Mutations in a minibinder against a bacterial four-helix bundle protein

The target was a four-helix bundle protein from bacteria.

Target sequence: MLLAQKVYKVTEALPDQERYGLTAQMRRAAVSVPSNIAEGAARASRKEFAQFLHHALGSLAELDTQLVLAEKLGWMGESGITADVERVRMVIYGLIRHLKKEPKDER

Starting binder sequence: SDDDDELILEIFAVIYKNIEKFSKEDILDIIEFAINHLKNILPNVEEEIKKNGGDEEDIEMAEFIKKMLKKSKKIYEKYAQ

Predicted structure:
Amino acid sequence: MLLAQKVYKVTEALPDQERYGLTAQMRRAAVSVPSNIAEGAARASRKEFAQFLHHALGSLAELDTQLVLAEKLGWMGESGITADVERVRMVIYGLIRHLKKEPKDER
Amino acid sequence: SDDDDELILEIFAVIYKNIEKFSKEDILDIIEFAINHLKNILPNVEEEIKKNGGDEEDIEMAEFIKKMLKKSKKIYEKYAQ
């Protein structure tokens, strides 16, 4: 299941008055993650791919903060999505580091 | 277990959709990175299967990871020549 699908499902628990507030922001951030990865990959350039992966990291950080806020406000229980976001963040960060170093030096 | 491993796999699926647009050297680097992460995920899923006999979701996840590794190896061999 995509991260965005999970976020759409869990944000159903938020108050209706947040429909155009926190709910919309969380859903937008969640969709931006795969969108940035796909756009970066389509550019077919190590440097541009890394740039769009950084944008995806930004969206993950936004989503992570919004999930914590919703939990602290009592609108969501612990969903496990926060841990999912952290693992995804670490993979994306690792890939960025990989793309920014030179390919292996072979003689 | 589980949903976090599935999310990571979805990220690799998005990357693989465009992987052949990259240069040969970049394809090999990115695929090698993905293979290493897939190999790290598989033992976690297999441990869950062993611990509780595995539910259908865990078994399907292990099969999906194995299919992704097989696809990744084929891509790697195609461009490693």

All structures and effects on binding described here were computed predictions, and none was measured.

Design 1. The I11L variant was set against the starting design, and its predicted binding was indistinguishable. Neither sequence could be placed on the target reliably, so this exchange of similar hydrophobic side chains in the binder's first helix revealed little. The starting design remained the running best.

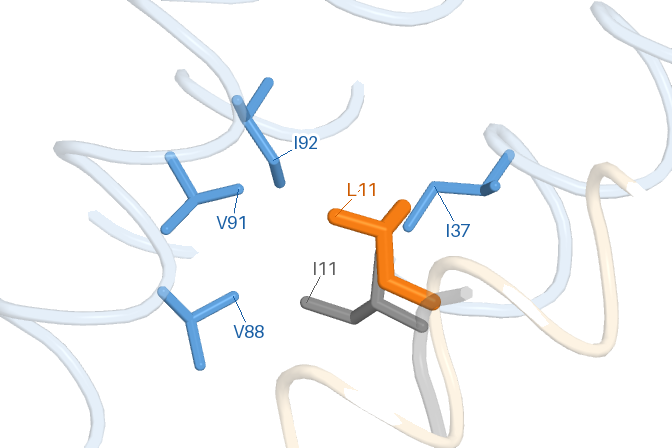
I11L near target Ile37, Val88, Val91 and Ile92, with the old side chain gray, the new one orange and target residues blue. Each close-up shows one of several predicted models, with close polar atoms joined by dashes; some don't hold up in repeat predictions, and the text doesn't count them.

Design 2. D4G was judged a gain for predicted binding. The binder now took up a defined position, with the backbone of Gly4, in its N-terminal loop, hydrogen-bonded to target Asp84. Removing a carboxylate may have relieved repulsion from Asp84, and the flexibility of glycine may also have helped. D4G was carried forward.

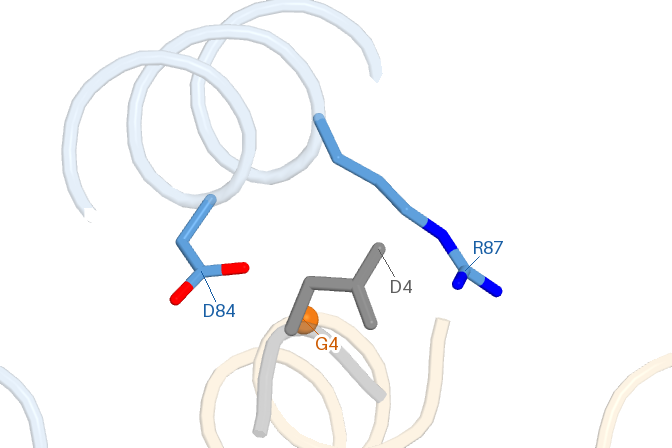
D4G with target Asp84 and Arg87.

Design 3. The N18A variant was predicted to bind the target far worse. Asn18, in the binder's first helix, had rested against target Ala41 and Ala42, and with alanine the binding mode became uncertain. A methyl group was probably too small to maintain that fit. Asn18 was retained.

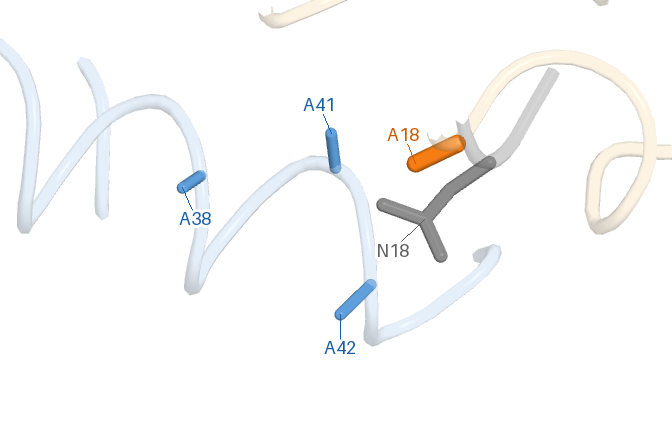
N18A with target Ala38, Ala41 and Ala42.

Design 4. Introducing H37E gave tighter modelled binding. His37, in the binder's second helix, had lain against target Val91, whereas the glutamate only grazed it. The contacts did not explain the gain. H37E joined the running best.

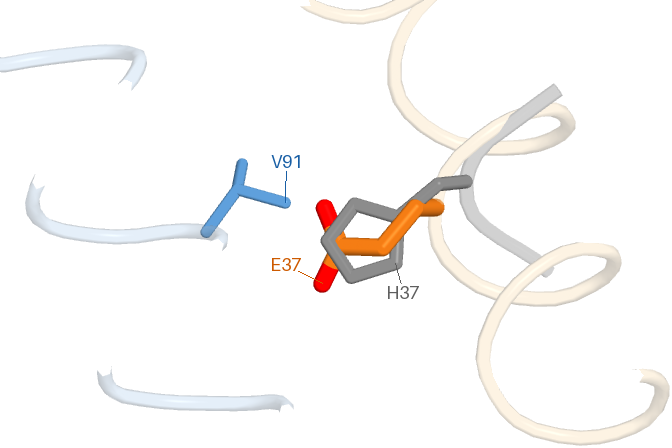
H37E with target Val91.

Design 5. E10K, V14I and F22L together appeared to impair predicted binding severely. Binder Glu10 had contacted target Met1 and Leu2 and hydrogen-bonded to the Leu2 backbone. Binder Val14 had met target Ile37 and Ala38, while Phe22, in the loop after the binder's first helix, had covered target Ala41, Ala44, Ser45 and Phe49. The variant had no reliable placement, and the loss could not be assigned to any one mutation. All three were discarded.

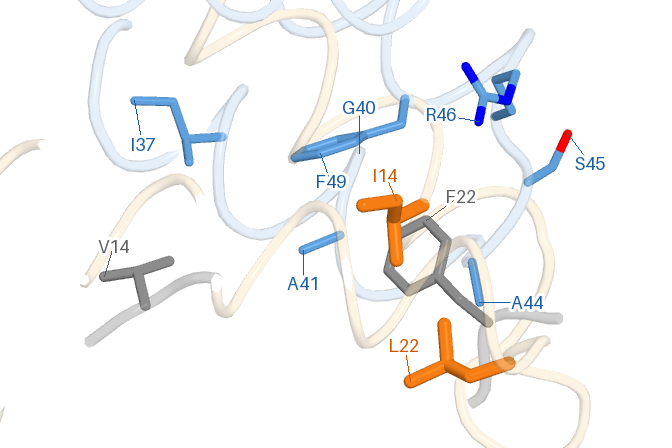
F22L and V14I, with the variant laid onto the earlier design's pose, near target Ile37, Ala38's neighbours Gly40 and Ala41, and Ala44, Ser45 and Phe49.

Design 6. The predicted effect of I11H on affinity was detrimental. Binder Ile11 had nestled against target Ile37, Val88 and Ile92. Histidine kept the first two contacts but exchanged Ile92 for target Val33. Its polar ring was presumably a poorer match for this aliphatic patch, and Ile11 stayed.

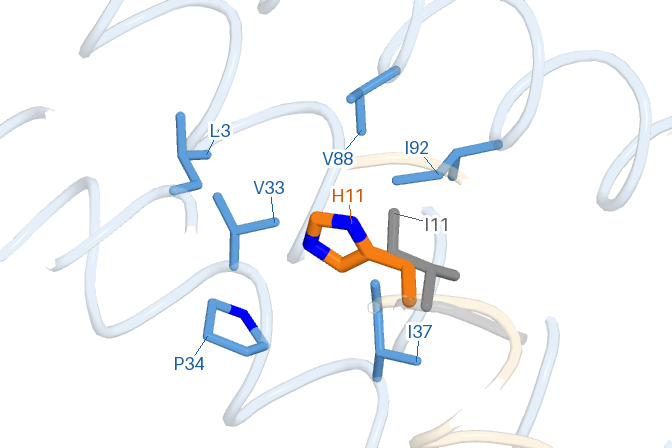
I11H with target Val33, Ile37, Val88 and Ile92.

Design 7. The F22Q variant was compared with the running best, and its predicted binding was superior. Glutamine gave up the phenyl ring's contacts with target Ala41, Ala44 and Phe49, stayed against Ser45, and hydrogen-bonded to the backbone of Arg43, Ser45 and Arg46. An amide, which both donates and accepts hydrogen bonds, seemed well suited to this target loop. Binder Asn18 also gained a contact with target Ala38 and a backbone-to-backbone hydrogen bond with Ala42. Binder Asp29 formed a hydrogen bond to target His98, although binder Phe33 left target Val91. F22Q was carried forward.

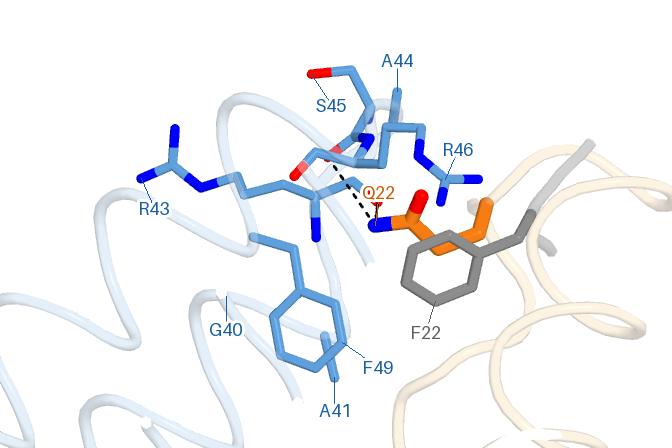
F22Q with target Ala41, Arg43, Ala44, Ser45, Arg46 and Phe49.

Design 8. On balance, I19L was a loss for predicted binding. At this position in the binder's first helix, both isoleucine and leucine only brushed target Ala41, so the contacts offered no explanation. The mutation was not kept.

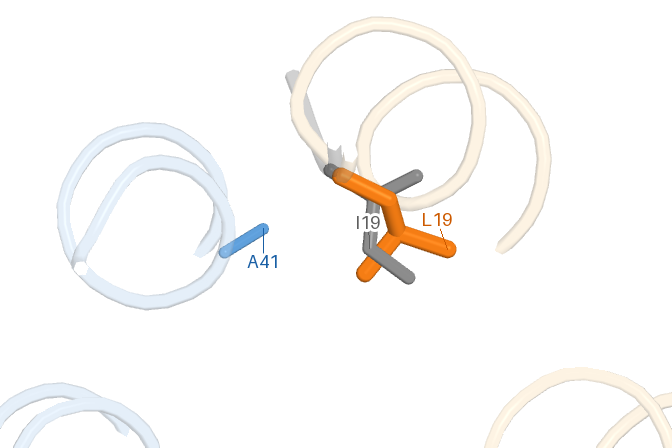
I19L with target Ala41.

Design 9. The I19V variant bound the target worse in the prediction. Valine made the same marginal contact with target Ala41. Since both an isomer and a shorter side chain fell short, Ile19 may have mattered for the binder's own packing, and it was retained.

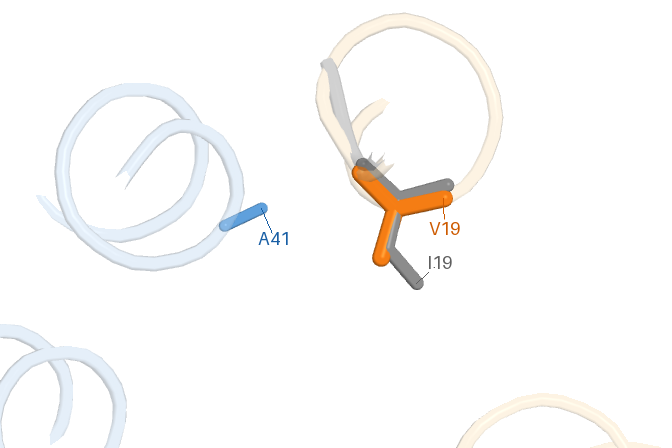
I19V with target Ala41.

Design 10. With N18Q introduced, modelled binding was much looser. Binder Asn18 had fitted against target Ala38, Ala41 and Ala42, with its backbone bonded to that of Ala42. Glutamine preserved the amide but added a methylene group, and the complex was no longer well defined. Together with N18A, this suggested a close fit that tolerated neither a shorter nor a longer side chain. Asn18 stayed.

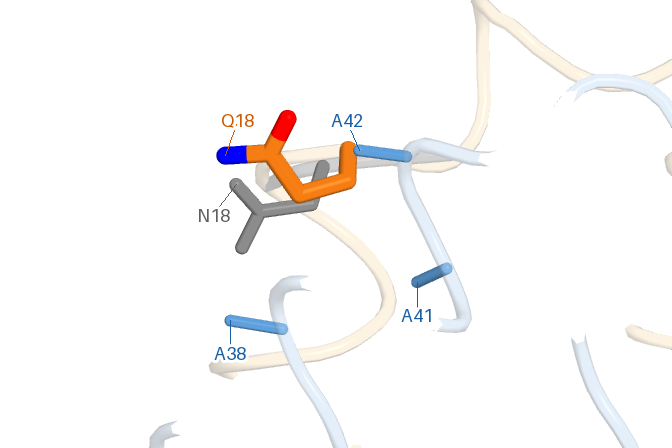
N18Q with target Ala38, Ala41 and Ala42.

Design 11. I41E appeared to impair predicted binding. Ile41, in the binder's second helix, had scarcely reached target Arg87. Glutamate formed a salt bridge with that arginine, and binder Ile11 gained a contact with target Val91. These additions did not account for the loss, although an exposed ion pair may have been poor compensation for a hydrophobic side chain. The running best was unchanged.

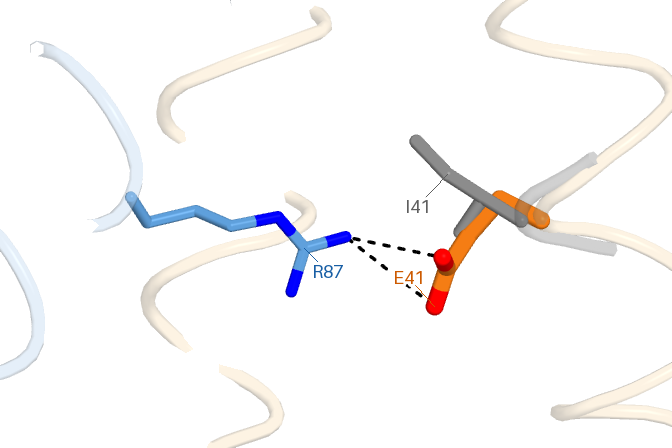
I41E with target Arg87.

Design 12. The expected effect of L7S on affinity was beneficial. Leu7, early in the binder's first helix, had contacted target Leu2, Leu3, Asp84 and Val88. Serine replaced these contacts with a hydrogen bond to the Leu3 backbone. Binder Glu6 moved against target Met1 and bonded to its backbone, while binder Glu10 lost its Met1 contact and its hydrogen bond to Leu2. Binder Asp3 also lost a salt bridge with target Lys6. The small polar side chain may have let the target's N-terminus settle more favorably. L7S was carried forward.

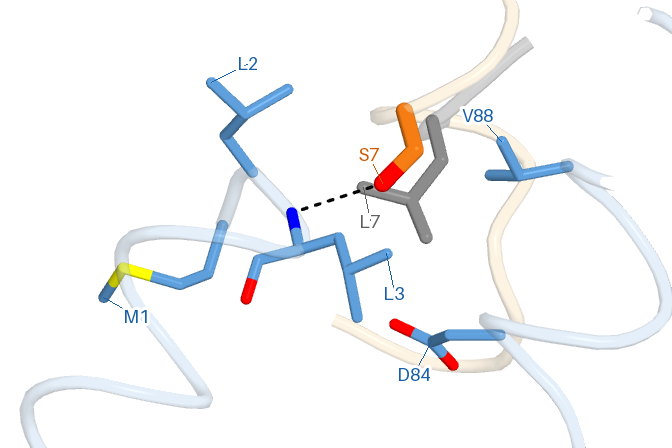
L7S with target Met1, Leu2, Leu3, Asp84 and Val88.

Design 13. Set against the running best, the E10R variant was far inferior in predicted binding. Arginine touched target Leu2, as glutamate had, and binder Gln22 gained a hydrogen bond to the backbone of target Ala41. However, binder Ile11 lost target Val88, and binder Asn18 lost target Ala38 and Ala41. The long, positively charged side chain may have disturbed the seating of the first helix. E10R was discarded.

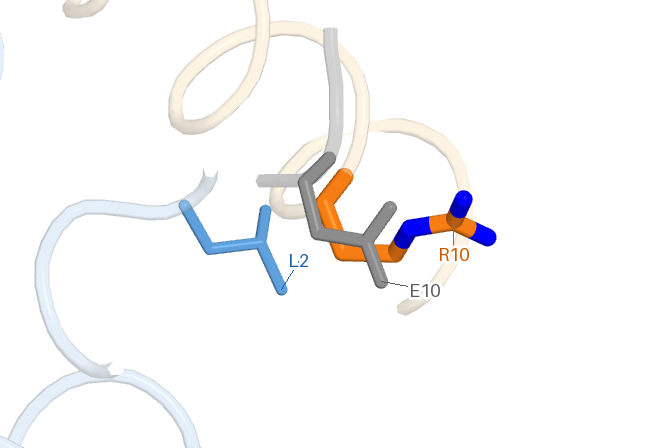
E10R with target Leu2.

Design 14. Q22E was judged a large loss for predicted binding. Binder Gln22 had bonded to the backbone of target Arg43, Ser45 and Arg46, and with glutamate the binder could not be positioned with confidence. A carboxylate is similar in size but cannot donate hydrogen bonds, which suggested that the amide's donor group mattered more than any attraction to the nearby arginines. Gln22 was retained.

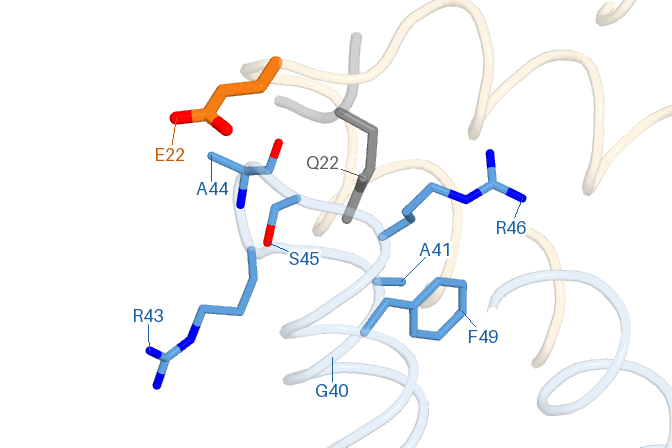
Q22E, with the variant laid onto the earlier design's pose, near target Arg43, Ser45 and Arg46.

Design 15. The I15V variant was predicted to bind much worse. Ile15, in the binder's first helix, had bridged target Ile37 and Phe49, whereas valine reached only Phe49. Binder Asn18 made a backbone-to-backbone hydrogen bond with target Ala42, but this apparently could not offset the gap left by one missing carbon. Ile15 stayed.

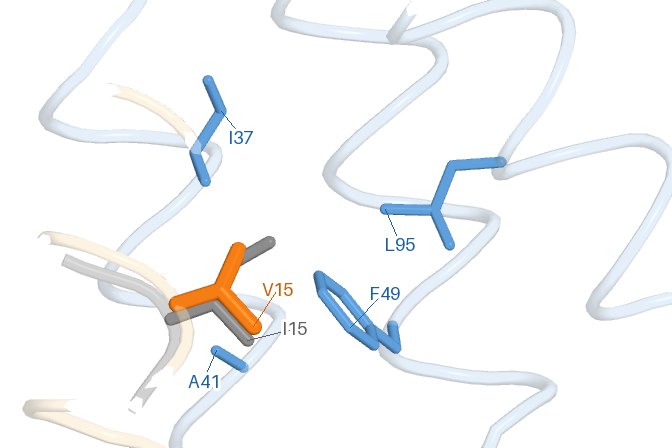
I15V with target Ile37, Ala41, Phe49 and Leu95.

Design 16. Introducing E10Y, E32A and I41M together gave tighter computed binding. Binder Tyr10 kept the contact with target Leu2 and extended to Pro34, a plausible partner for an aromatic ring. In the binder's second helix, position 32 made no lasting target contact before or after, and Met41 skimmed target Arg87 as isoleucine had. Binder Gly4 lost its hydrogen bond to target Asp84, and binder Val14 lost target Ile37. No variant isolated these mutations, so none could be credited alone. All three were carried forward.

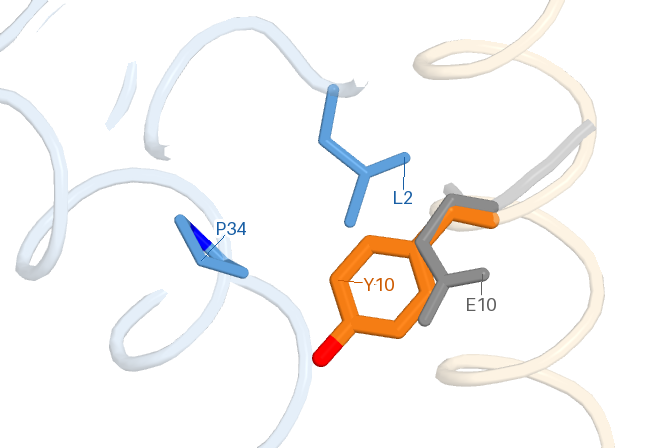
E10Y with target Leu2 and Pro34.

Design 17. D26Y appeared to weaken predicted binding. Asp26, in the binder's second helix, had lain against target Arg46 and formed a salt bridge with it. Tyrosine kept the contact but could not pair with the charge. Binder Ile19 moved against target Ala41, while binder Gln22 lost its Ser45 contact and its hydrogen bonds to the backbone of target Ser45 and Arg46. The aspartate probably helped anchor this region, and it was retained.

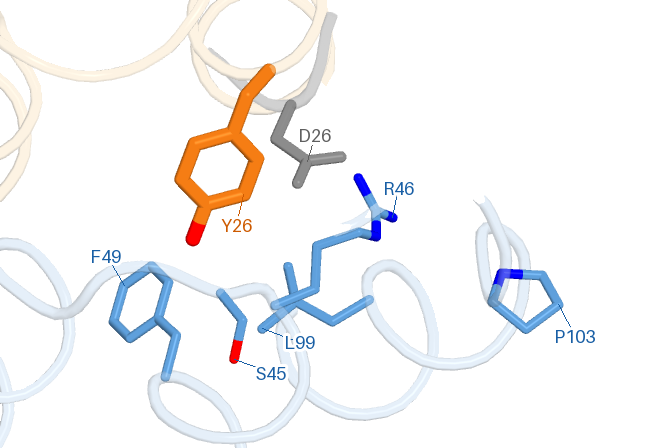
D26Y with target Ser45, Arg46 and Phe49.

Design 18. No effect on affinity was expected from D3T. Asp3, in the binder's N-terminal loop, had only glancing contact with target Ala83, Asp84 and Arg87, and threonine remained just as peripheral to the last two. The running best was unchanged.

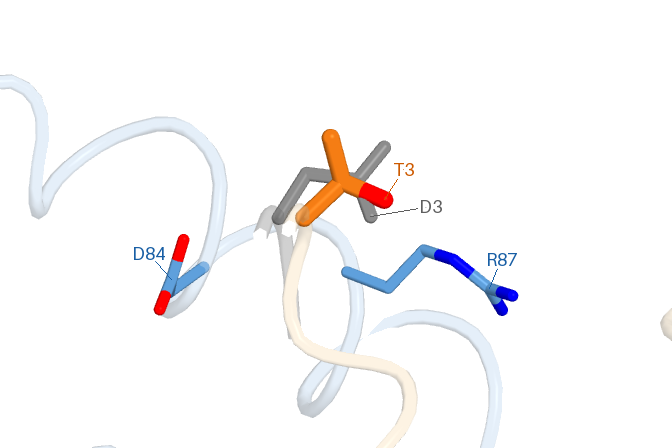
D3T with target Asp84 and Arg87.

The best design overall was design 16, which carried D4G, L7S, E10Y, F22Q, E32A, H37E and I41M. Its interface was predicted with confidence, and its modelled binding was far better than that of the starting design.

Final binder sequence: SDDGDESILYIFAVIYKNIEKQSKEDILDIIAFAINELKNMLPNVEEEIKKNGGDEEDIEMAEFIKKMLKKSKKIYEKYAQ

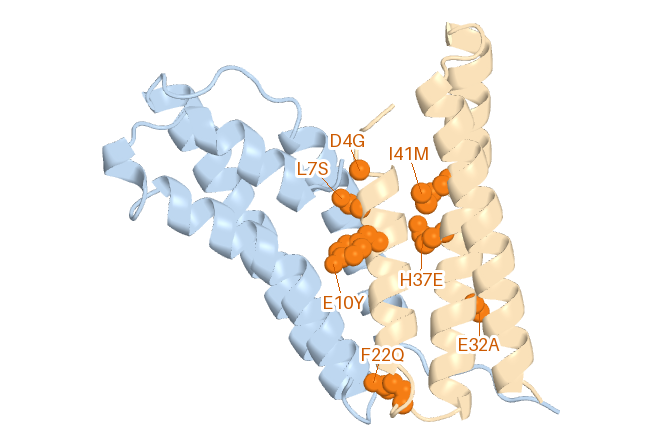
The final complex, with the target pale blue, the binder pale orange and side chains that differ from the start shown as orange spheres.

The predictions favored a hydrophobic center with closely fitting side chains. Binder Ile11 lay on target Ile37, and Ile15 spanned target Ile37 and Phe49; a polar ring at position 11 or a shorter chain at 15 was disfavored. Binder Asn18 suited target Ala38, Ala41 and Ala42 better than either alanine or glutamine. Further packing, not tested by single mutations, came from binder Ile8 and Phe12 on target Val91, Val14 on Ala38, Ile30 on Phe49 and Leu99, and Phe33 on Gly94, Leu95 and His98.

Around this center, the predictions favored specific polar partners. A neutral amide at binder position 22 suited the backbone of target Arg43, Ser45 and Arg46, and an acid at 26 paired with Arg46. Binder Asp29 also engaged target Arg46 and His98, while binder Asp2 and Asp5 paired with target Lys6 and Arg87, respectively. Near the binder's N-terminus, glycine was preferred at 4, close to target Asp84, and serine at 7, beside the backbone of target Leu3. Tyrosine at 10 was accommodated by target Leu2 and Pro34. Glutamate at binder position 37 and isoleucine at 19 were favored despite little contact. The predictions argued against arginine at binder position 10, glutamate at 22 or 41, and tyrosine at 26.